# Changing a minibinder against 5-formyltetrahydrofolate cyclo-ligase

The target is 5-formyltetrahydrofolate cyclo-ligase from Chryseomicrobium: MKRQLRIDVLNQLQNLSKENHAEKSTLLHQHVWQYIKDKSVQSVAVTISSYPEVDTKRLIEWMWEAEKDVYVPKSDFSTRQMKFIKITSWNDVKPGFKGILEPIESSPESTTFDLVIVPGVVFSKDGYRIGFGGGFYDRFLEEYKGETLSLAFETQLRDAVPYESHDIPVKHLVLQDGIFDTSR

The starting design, a 64-residue minibinder, is: QNEDEIRESFRIFMTNAARFYLGFQAEMAGASGEEEEDLIREFIEEIELLLRRLLRHLERSLRQ

Computed backbone of the complex, before any changes:
């Protein structure tokens, strides 16, 4: 059952030491960075992580240092739609509901990106995901057909993830050992 | 120390609960009748599981 899987994985993630979590995140960032360079990625949509998720905050800082265009989502929970809003520094971000960070809406929006980094809690090797509920990214991916990847620690992998026929897998998984094409 | 571990365990619980609640809110916006009742029951079950995990973390921290 989806709920039991994501609770089990979140618990396993919480059991990682802060040091080990940071080291593992950095390994994944190095692989993502190589992908960004190899594919000449300029515009990236990415979520702002909360511990114990794989860290994305340092990756965002790397992208800013390299003058990449970084967009983060603001979700409308009544419509299940997301707006992706450009952020250029942490001053463009504010705490929202229960301290979950969100962008300030006065910045430019976009609907097209060279890369979308898709969040999740549980992943299968064929790219299906369990998130926090609401189906926001599956809805977004119905329209967006470009490049996608997700970052995952090994403890977030399962042999199978329950999914429905309309669920859309991510195209790449970034794991400790490298980037894995989910269609193979 | 143990106090720092306890605070962190609560912070993580609150963040996860907030995210589950927001997902639940989004699902409820499109629901009606019997569907609403099912979603509420599922959300309560999920929060119960999350709380049980928090209690296990706190028990380990207090024993140290």
């Amino acid at each position: 059952m989806k709920r039991q899987l994501r609770i089990d994985v979140l618990n396993q993630l919480q059991n990682l030491s802060k040091e080990n979590h940071a080291e593992k995140s950095t390994l994944l960032h190095q692989h993502v960075w190589q992908y960004i360079k190899d594919k000449s990625v300029q515009s990236v949509a990415v979520t702002i992580s909360s511990y114990p998720e794989v860290d994305t905050k340092r990756l965002i800082e790397w992208m800013w240092e390299a003058e990449k265009d970084v967009y983060v989502p603001k979700s409308d929970f009544s419509t299940r739609q997301m707006k992706f809003i450009k952020i250029t520094s942490w001053n463009d971000v504010k705490p929202g509901f229960k301290g979950i960070l969100e962008p300030i809406e006065s910045s430019p929006e976009s609907t097209t990106f060279d890369l979308v980094i898709v969040p999740g809690v549980v992943f299968s090797k064929d790219g299906y995901r369990i998130g926090f509920g609401g189906g926001f990214y599956d809805r977004f991916l119905e329209e967006y057909k470009g490049e996608t990847l997700s970052l995952a620690f090994e403890t977030q992998l399962r042999d199978a993830v329950p999914y429905e026929s309309h669920d859309i897998p991510v195209k790449h998984l970034v794991l400790q050992d490298g980037i894995f094409d989910t269609s193979r | 120390q143990n106090e720092d571990e306890i605070r962190e365990s609560f912070r993580i619980f609150m963040t996860n609960a907030a995210r589950f609640y927001l997902g639940f809110q989004a699902e409820m916006a499109g629901a009606s009748g019997e569907e609403e009742e099912d979603l509420i029951r599922e959300f309560i079950e999920e929060i119960e599981l999350l709380l049980r995990r928090l209690l296990r973390h706190l028990e380990r921290s207090l024993r140290q």

The site includes a helical stretch of the target from R3 to K18, loops around Y51, F77 and F132, and the strand residues R80, F97 and I100. The binder meets it with two helices.

All structures and outcomes here come from computation, not from measurement. Each variant is made from, and compared with, the current lead, which at first is the starting design.

## A18F

Binder A18, in helix 1, rests against target F97 and K98. Will A18F let the binder engage the target more strongly?

No, it is predicted to bind less strongly. The variant cannot be placed reliably on the target, so its contacts are unknown. A phenyl ring may be too large for the space that alanine's methyl group occupies.

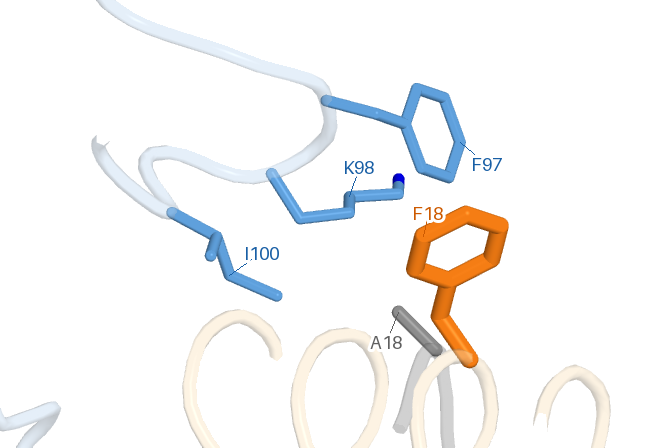
A18F beside target F97, K98 and I100, with the old side chain gray, the new one orange and target residues blue. These views use one predicted model apiece and draw its polar contacts as dashes; a bond that most other predictions lack is treated as absent in the text.

## N16R/A18V

In helix 1, binder N16 grazes target L10 and F132, while A18 meets target F97 and K98. How does N16R/A18V alter the interaction?

The predicted interaction is greatly diminished, and no trustworthy bound arrangement emerges. Both changes add bulk, and valine suits a helix less well than alanine, so either could be responsible.

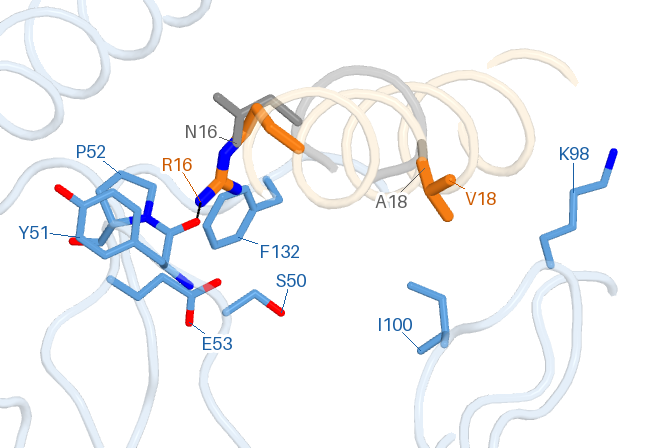
N16R/A18V with target S50 to E53, K98, I100 and F132.

## L22V/A26V

Binder L22, in helix 1, lies against target F77 and F97. A turn along, A26 touches target F77 and F136, and its backbone hydrogen-bonds to target R80. Can I order L22V/A26V without worrying about losing binding?

No, binding is expected to drop. The modelled placement is uncertain, but shortening one side chain and widening the other may spoil the fit against these aromatic rings.

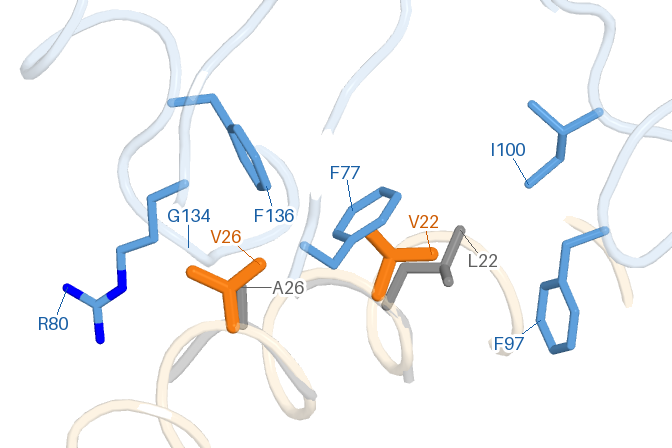
L22V/A26V laid onto the earlier design's pose, with target F77, R80, F97 and F136.

## R19M/H57N

Binder R19, in helix 1, forms a salt bridge with target E53 and leans on target I100 and F132. Binder H57, in helix 2, hydrogen-bonds to target N11 and touches target Q14. Will R19M/H57N tighten the binder's hold?

No, the predicted hold is far weaker, with no dependable pose to inspect. Methionine cannot form the salt bridge, which is a plausible cause, although the shorter side chain at binder position 57 could also contribute.

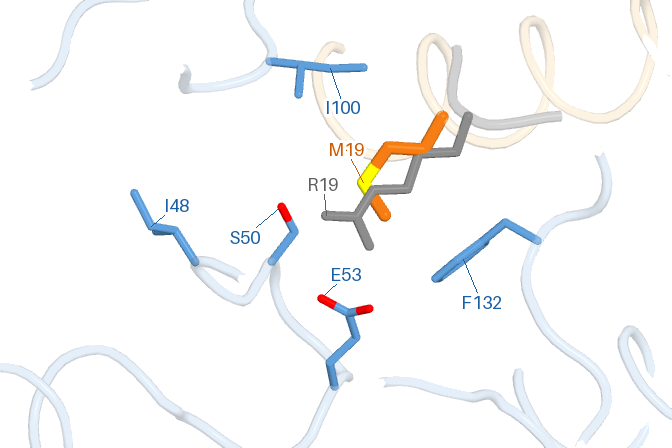
R19M with target S50, E53, I100 and F132.

## R53I

Binder R53, in helix 2, lies across target I7 and N11 and forms a salt bridge with target D8. What does R53I do to the interaction?

The predicted interaction is greatly enhanced, and this variant becomes the current lead. Isoleucine gives up the salt bridge but stays against target I7 and N11. Elsewhere, binder R11 is no longer near the like charge of target K18 and hydrogen-bonds to target S50 and the Y51 backbone, while binder I12 reaches target P52. A compact hydrophobic side chain probably suits target I7 better, and the helix 1 adjustments may help too.

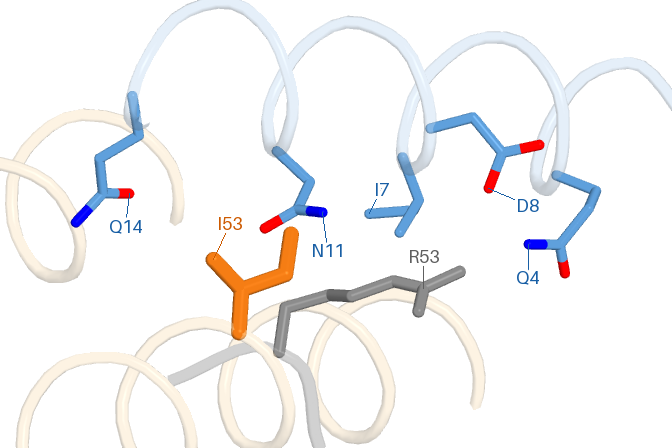
R53I with target I7, D8 and N11.

## E46T

Binder E46, in helix 2, touches target R3 and pairs its charge with target R6. Can I order E46T without risking binding?

Yes, binding is predicted to improve, and E46T joins the current lead. Threonine loses the salt bridge but still meets target R3, and binder E45 and L49 now settle against that arginine too. The smaller side chain may let its neighbors approach more closely.

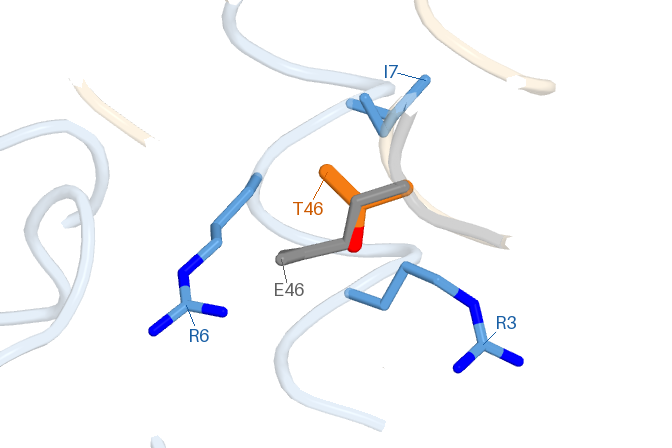
E46T with target R3, R6 and I7.

## E27D

Binder E27, in helix 1, sits against target G134 and hydrogen-bonds to its backbone, while its own backbone bonds to target R80. Will E27D make the binder engage more strongly?

No, far less strongly in the prediction. Aspartate keeps only the hydrogen bond to target G134, and the binder shifts. Binder T15 finds target G99 and I100, and binder N16 bonds to target Y51. However, binder E8 loses its salt bridge to target K18, and binder R11 its bonds to target S50 and Y51. In this lead, the shorter side chain may pull helix 1 out of position.

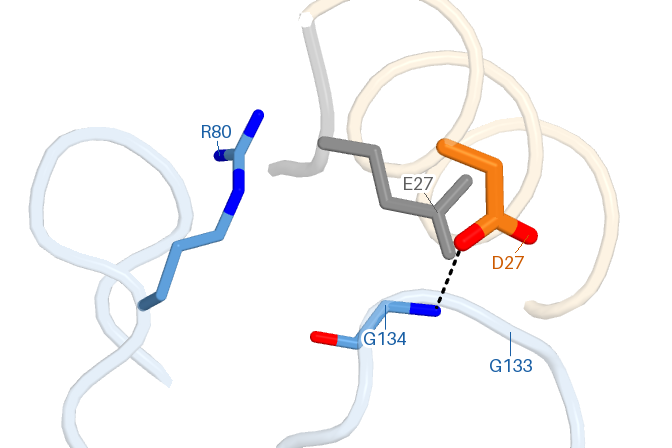
E27D with target R80, G133 and G134.

## T15N/L49G

Binder T15, in helix 1, only brushes target S50, while L49, in helix 2, rests on target R3 and I7. How does T15N/L49G affect the interaction?

The computed interaction is enhanced, and both changes enter the current lead. Binder N15 hydrogen-bonds to target S50, G49 hardly reaches target I7, and binder I53 gains contact with target L10. The new bond may help, or removing leucine may let helix 2 settle closer; the pair does not separate these effects.

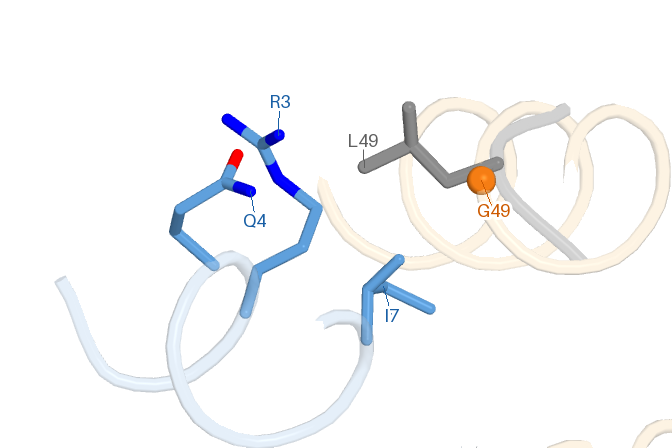
L49G with target R3, Q4 and I7.

## R19K

Binder R19 still pairs with target E53 and touches target I100 and F132. Is R19K safe to order without losing binding?

Yes, predicted binding holds steady, though the current lead keeps arginine. Lysine retains the salt bridge and the F132 contact but lets go of I100. This suggests that the positive charge matters more than the exact shape.

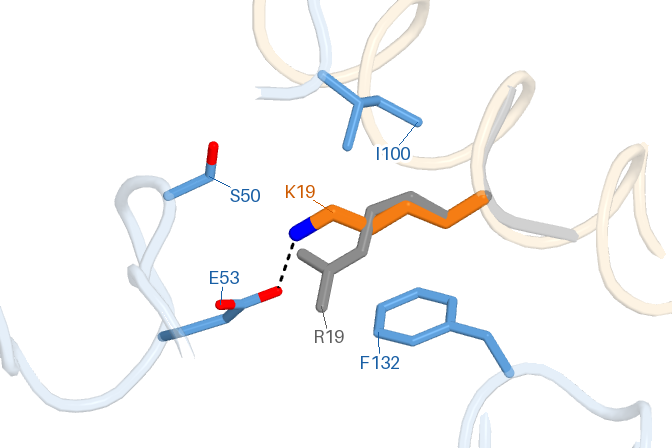
R19K with target E53, I100 and F132.

## I12M/N16S

In helix 1, binder I12 nestles against target Q14, Y51 and P52, and N16 now rests on target L10. Will I12M/N16S strengthen engagement?

No, modelled binding is weaker. Methionine adds target L10 to its contacts, while serine only skims the surface. Binder S9 gains a hydrogen bond to target Q14, binder N15 moves its bond from target S50 to the Y51 backbone, and binder R11 loses its bonds to both. These mixed effects point to no single cause.

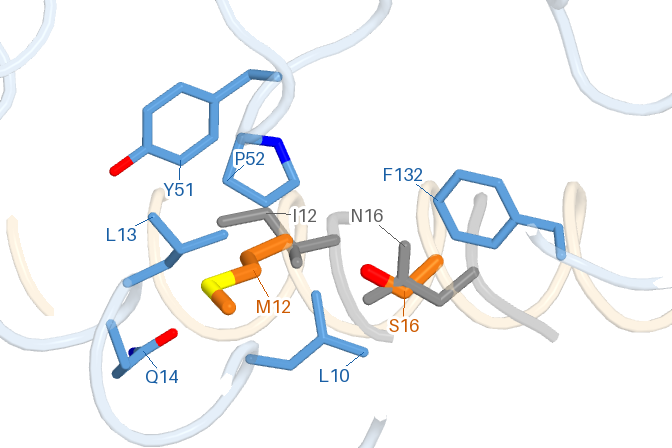
I12M/N16S with target L10, Q14, Y51 and P52.

## S9Y

Binder S9, in helix 1, makes only glancing contact with target Q14. How does S9Y alter the interaction?

The predicted interaction is diminished. Tyrosine finds no lasting partner. Binder I12 and N16 lose touch with target P52 and L10, respectively, and binder H57 loses a hydrogen bond to target N15. The large ring may disturb the fit while offering nothing in return.

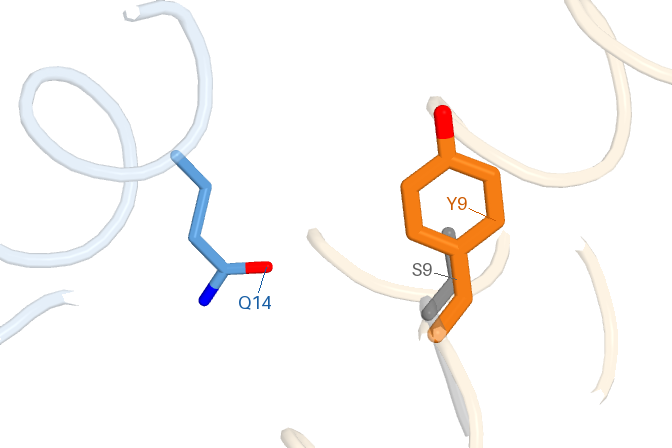
S9Y with target Q14.

## E27D with T15N/L49G in place

Binder E27 now lies against target G133 as well as G134, with the same hydrogen bonds as before. Can I order E27D on this lead without losing binding?

Yes, binding is expected to hold steady, and the current lead is unchanged. Aspartate loses the close packing against the glycines but keeps the hydrogen bonds and adds a salt bridge to target R80. That may compensate here, whereas earlier the binder shifted and lost R80. The effect of a change can evidently depend on the rest of the sequence.

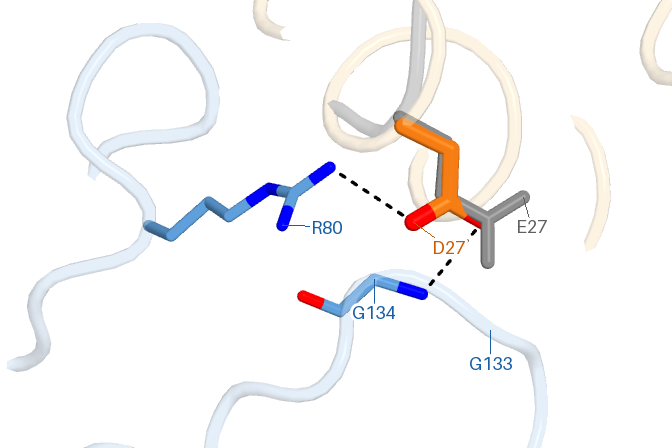
E27D beside target R80, G133 and G134.

## N16L/R19K

Binder N16 touches target L10, and binder R19 meets target E53, I100 and F132. Will N16L/R19K let the binder engage more strongly?

No, about as strongly in the prediction. Leucine reaches target L10, P52 and F132, while lysine keeps the salt bridge and F132 but loses I100. Binder R11 loses its bonds to target S50 and Y51, and binder I12 leaves target P52, so gains and losses may cancel.

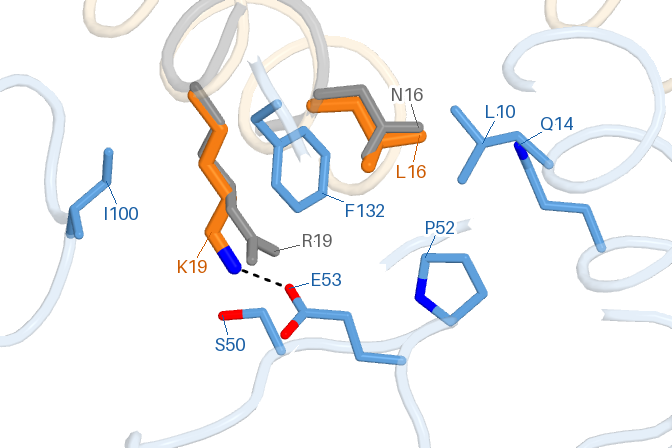
N16L/R19K with target L10, P52, E53 and F132.

## N16L

With binder N16 against target L10 and binder R19 left in place, what does N16L alone do to the interaction?

It leaves the predicted interaction essentially unaltered. Leucine again adds target P52 and F132, and binder R11 and I12 suffer the same losses. That exchange therefore appears to come from leucine, which may compete with I12 for the target's proline.

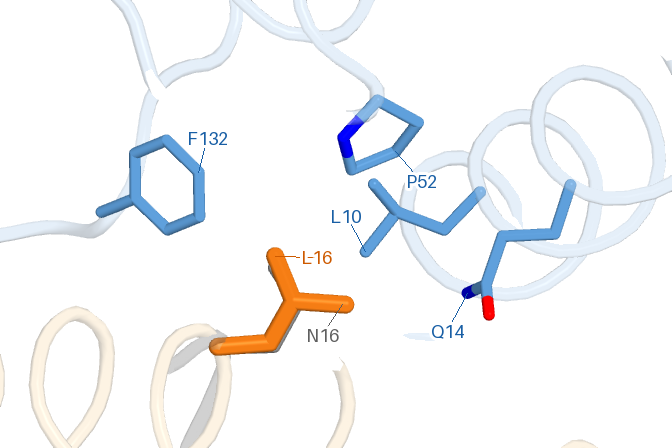
N16L with target L10, P52 and F132.

## R63A

Binder R63, at the end of helix 2, has no persistent contact with the target. Can I order R63A without worrying about binding?

Yes, computed binding holds steady. Alanine finds no partner either, as suits a position outside the interface. Binder N16 loses contact with target L10 at no apparent cost.

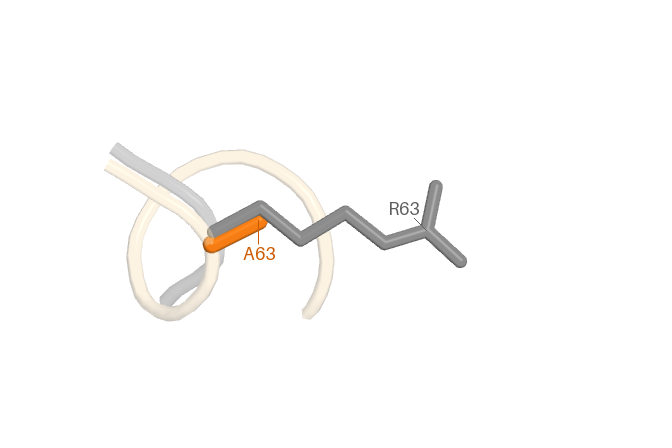
R63A, with no target residue near enough to draw.

## I40V

Binder I40, in helix 2, also lacks a stable target contact. Will I40V make the binder hold on more strongly?

No, predicted binding is about the same. Valine also stays clear of the target, so trimming this side chain probably matters little to the interface.

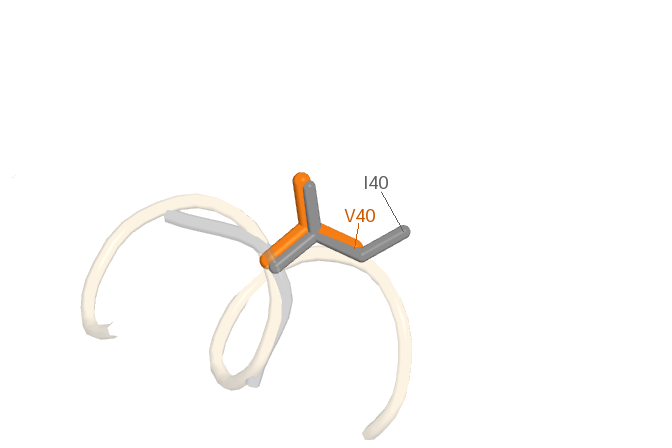
I40V, with no target residue near enough to draw.

## What the target wants from a binder

The best design overall carries T15N/E46T/L49G/R53I and is predicted to bind far better than the start, with a confidently modelled interface.

Its sequence is: QNEDEIRESFRIFMNNAARFYLGFQAEMAGASGEEEEDLIREFIETIEGLLRILLRHLERSLRQ

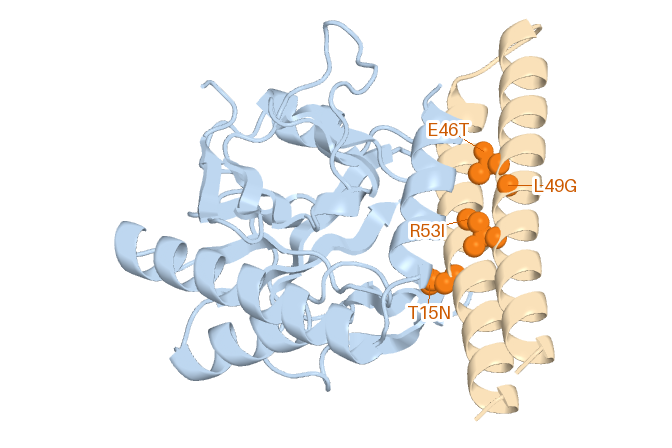
The whole final complex, with the target pale blue, the binder pale orange and side chains that differ from the start as orange spheres.

On binder helix 2, the predictions favor a compact hydrophobic residue at 53, against target I7, L10 and N11, and threonine over glutamate at 46. Both changes give up a salt bridge, while binder E42 and E45 keep theirs with target R3. Glycine at binder position 49 and asparagine at 15 are supported only as a pair.

On helix 1, they favor a small residue at 18 and a positive charge at 19, facing target E53. Binder I12, F20, Y21, L22 and A26 cover the target's aromatic residues, although F20 and Y21 are untested. Glutamate is the safer choice at 27, and position 16 accepts asparagine or leucine.

The predictions argue against bulky aromatics at binder positions 9 and 18, and against the pairs N16R/A18V, L22V/A26V, R19M/H57N and I12M/N16S. Trimming binder positions 40 and 63, away from the interface, brings no predicted gain.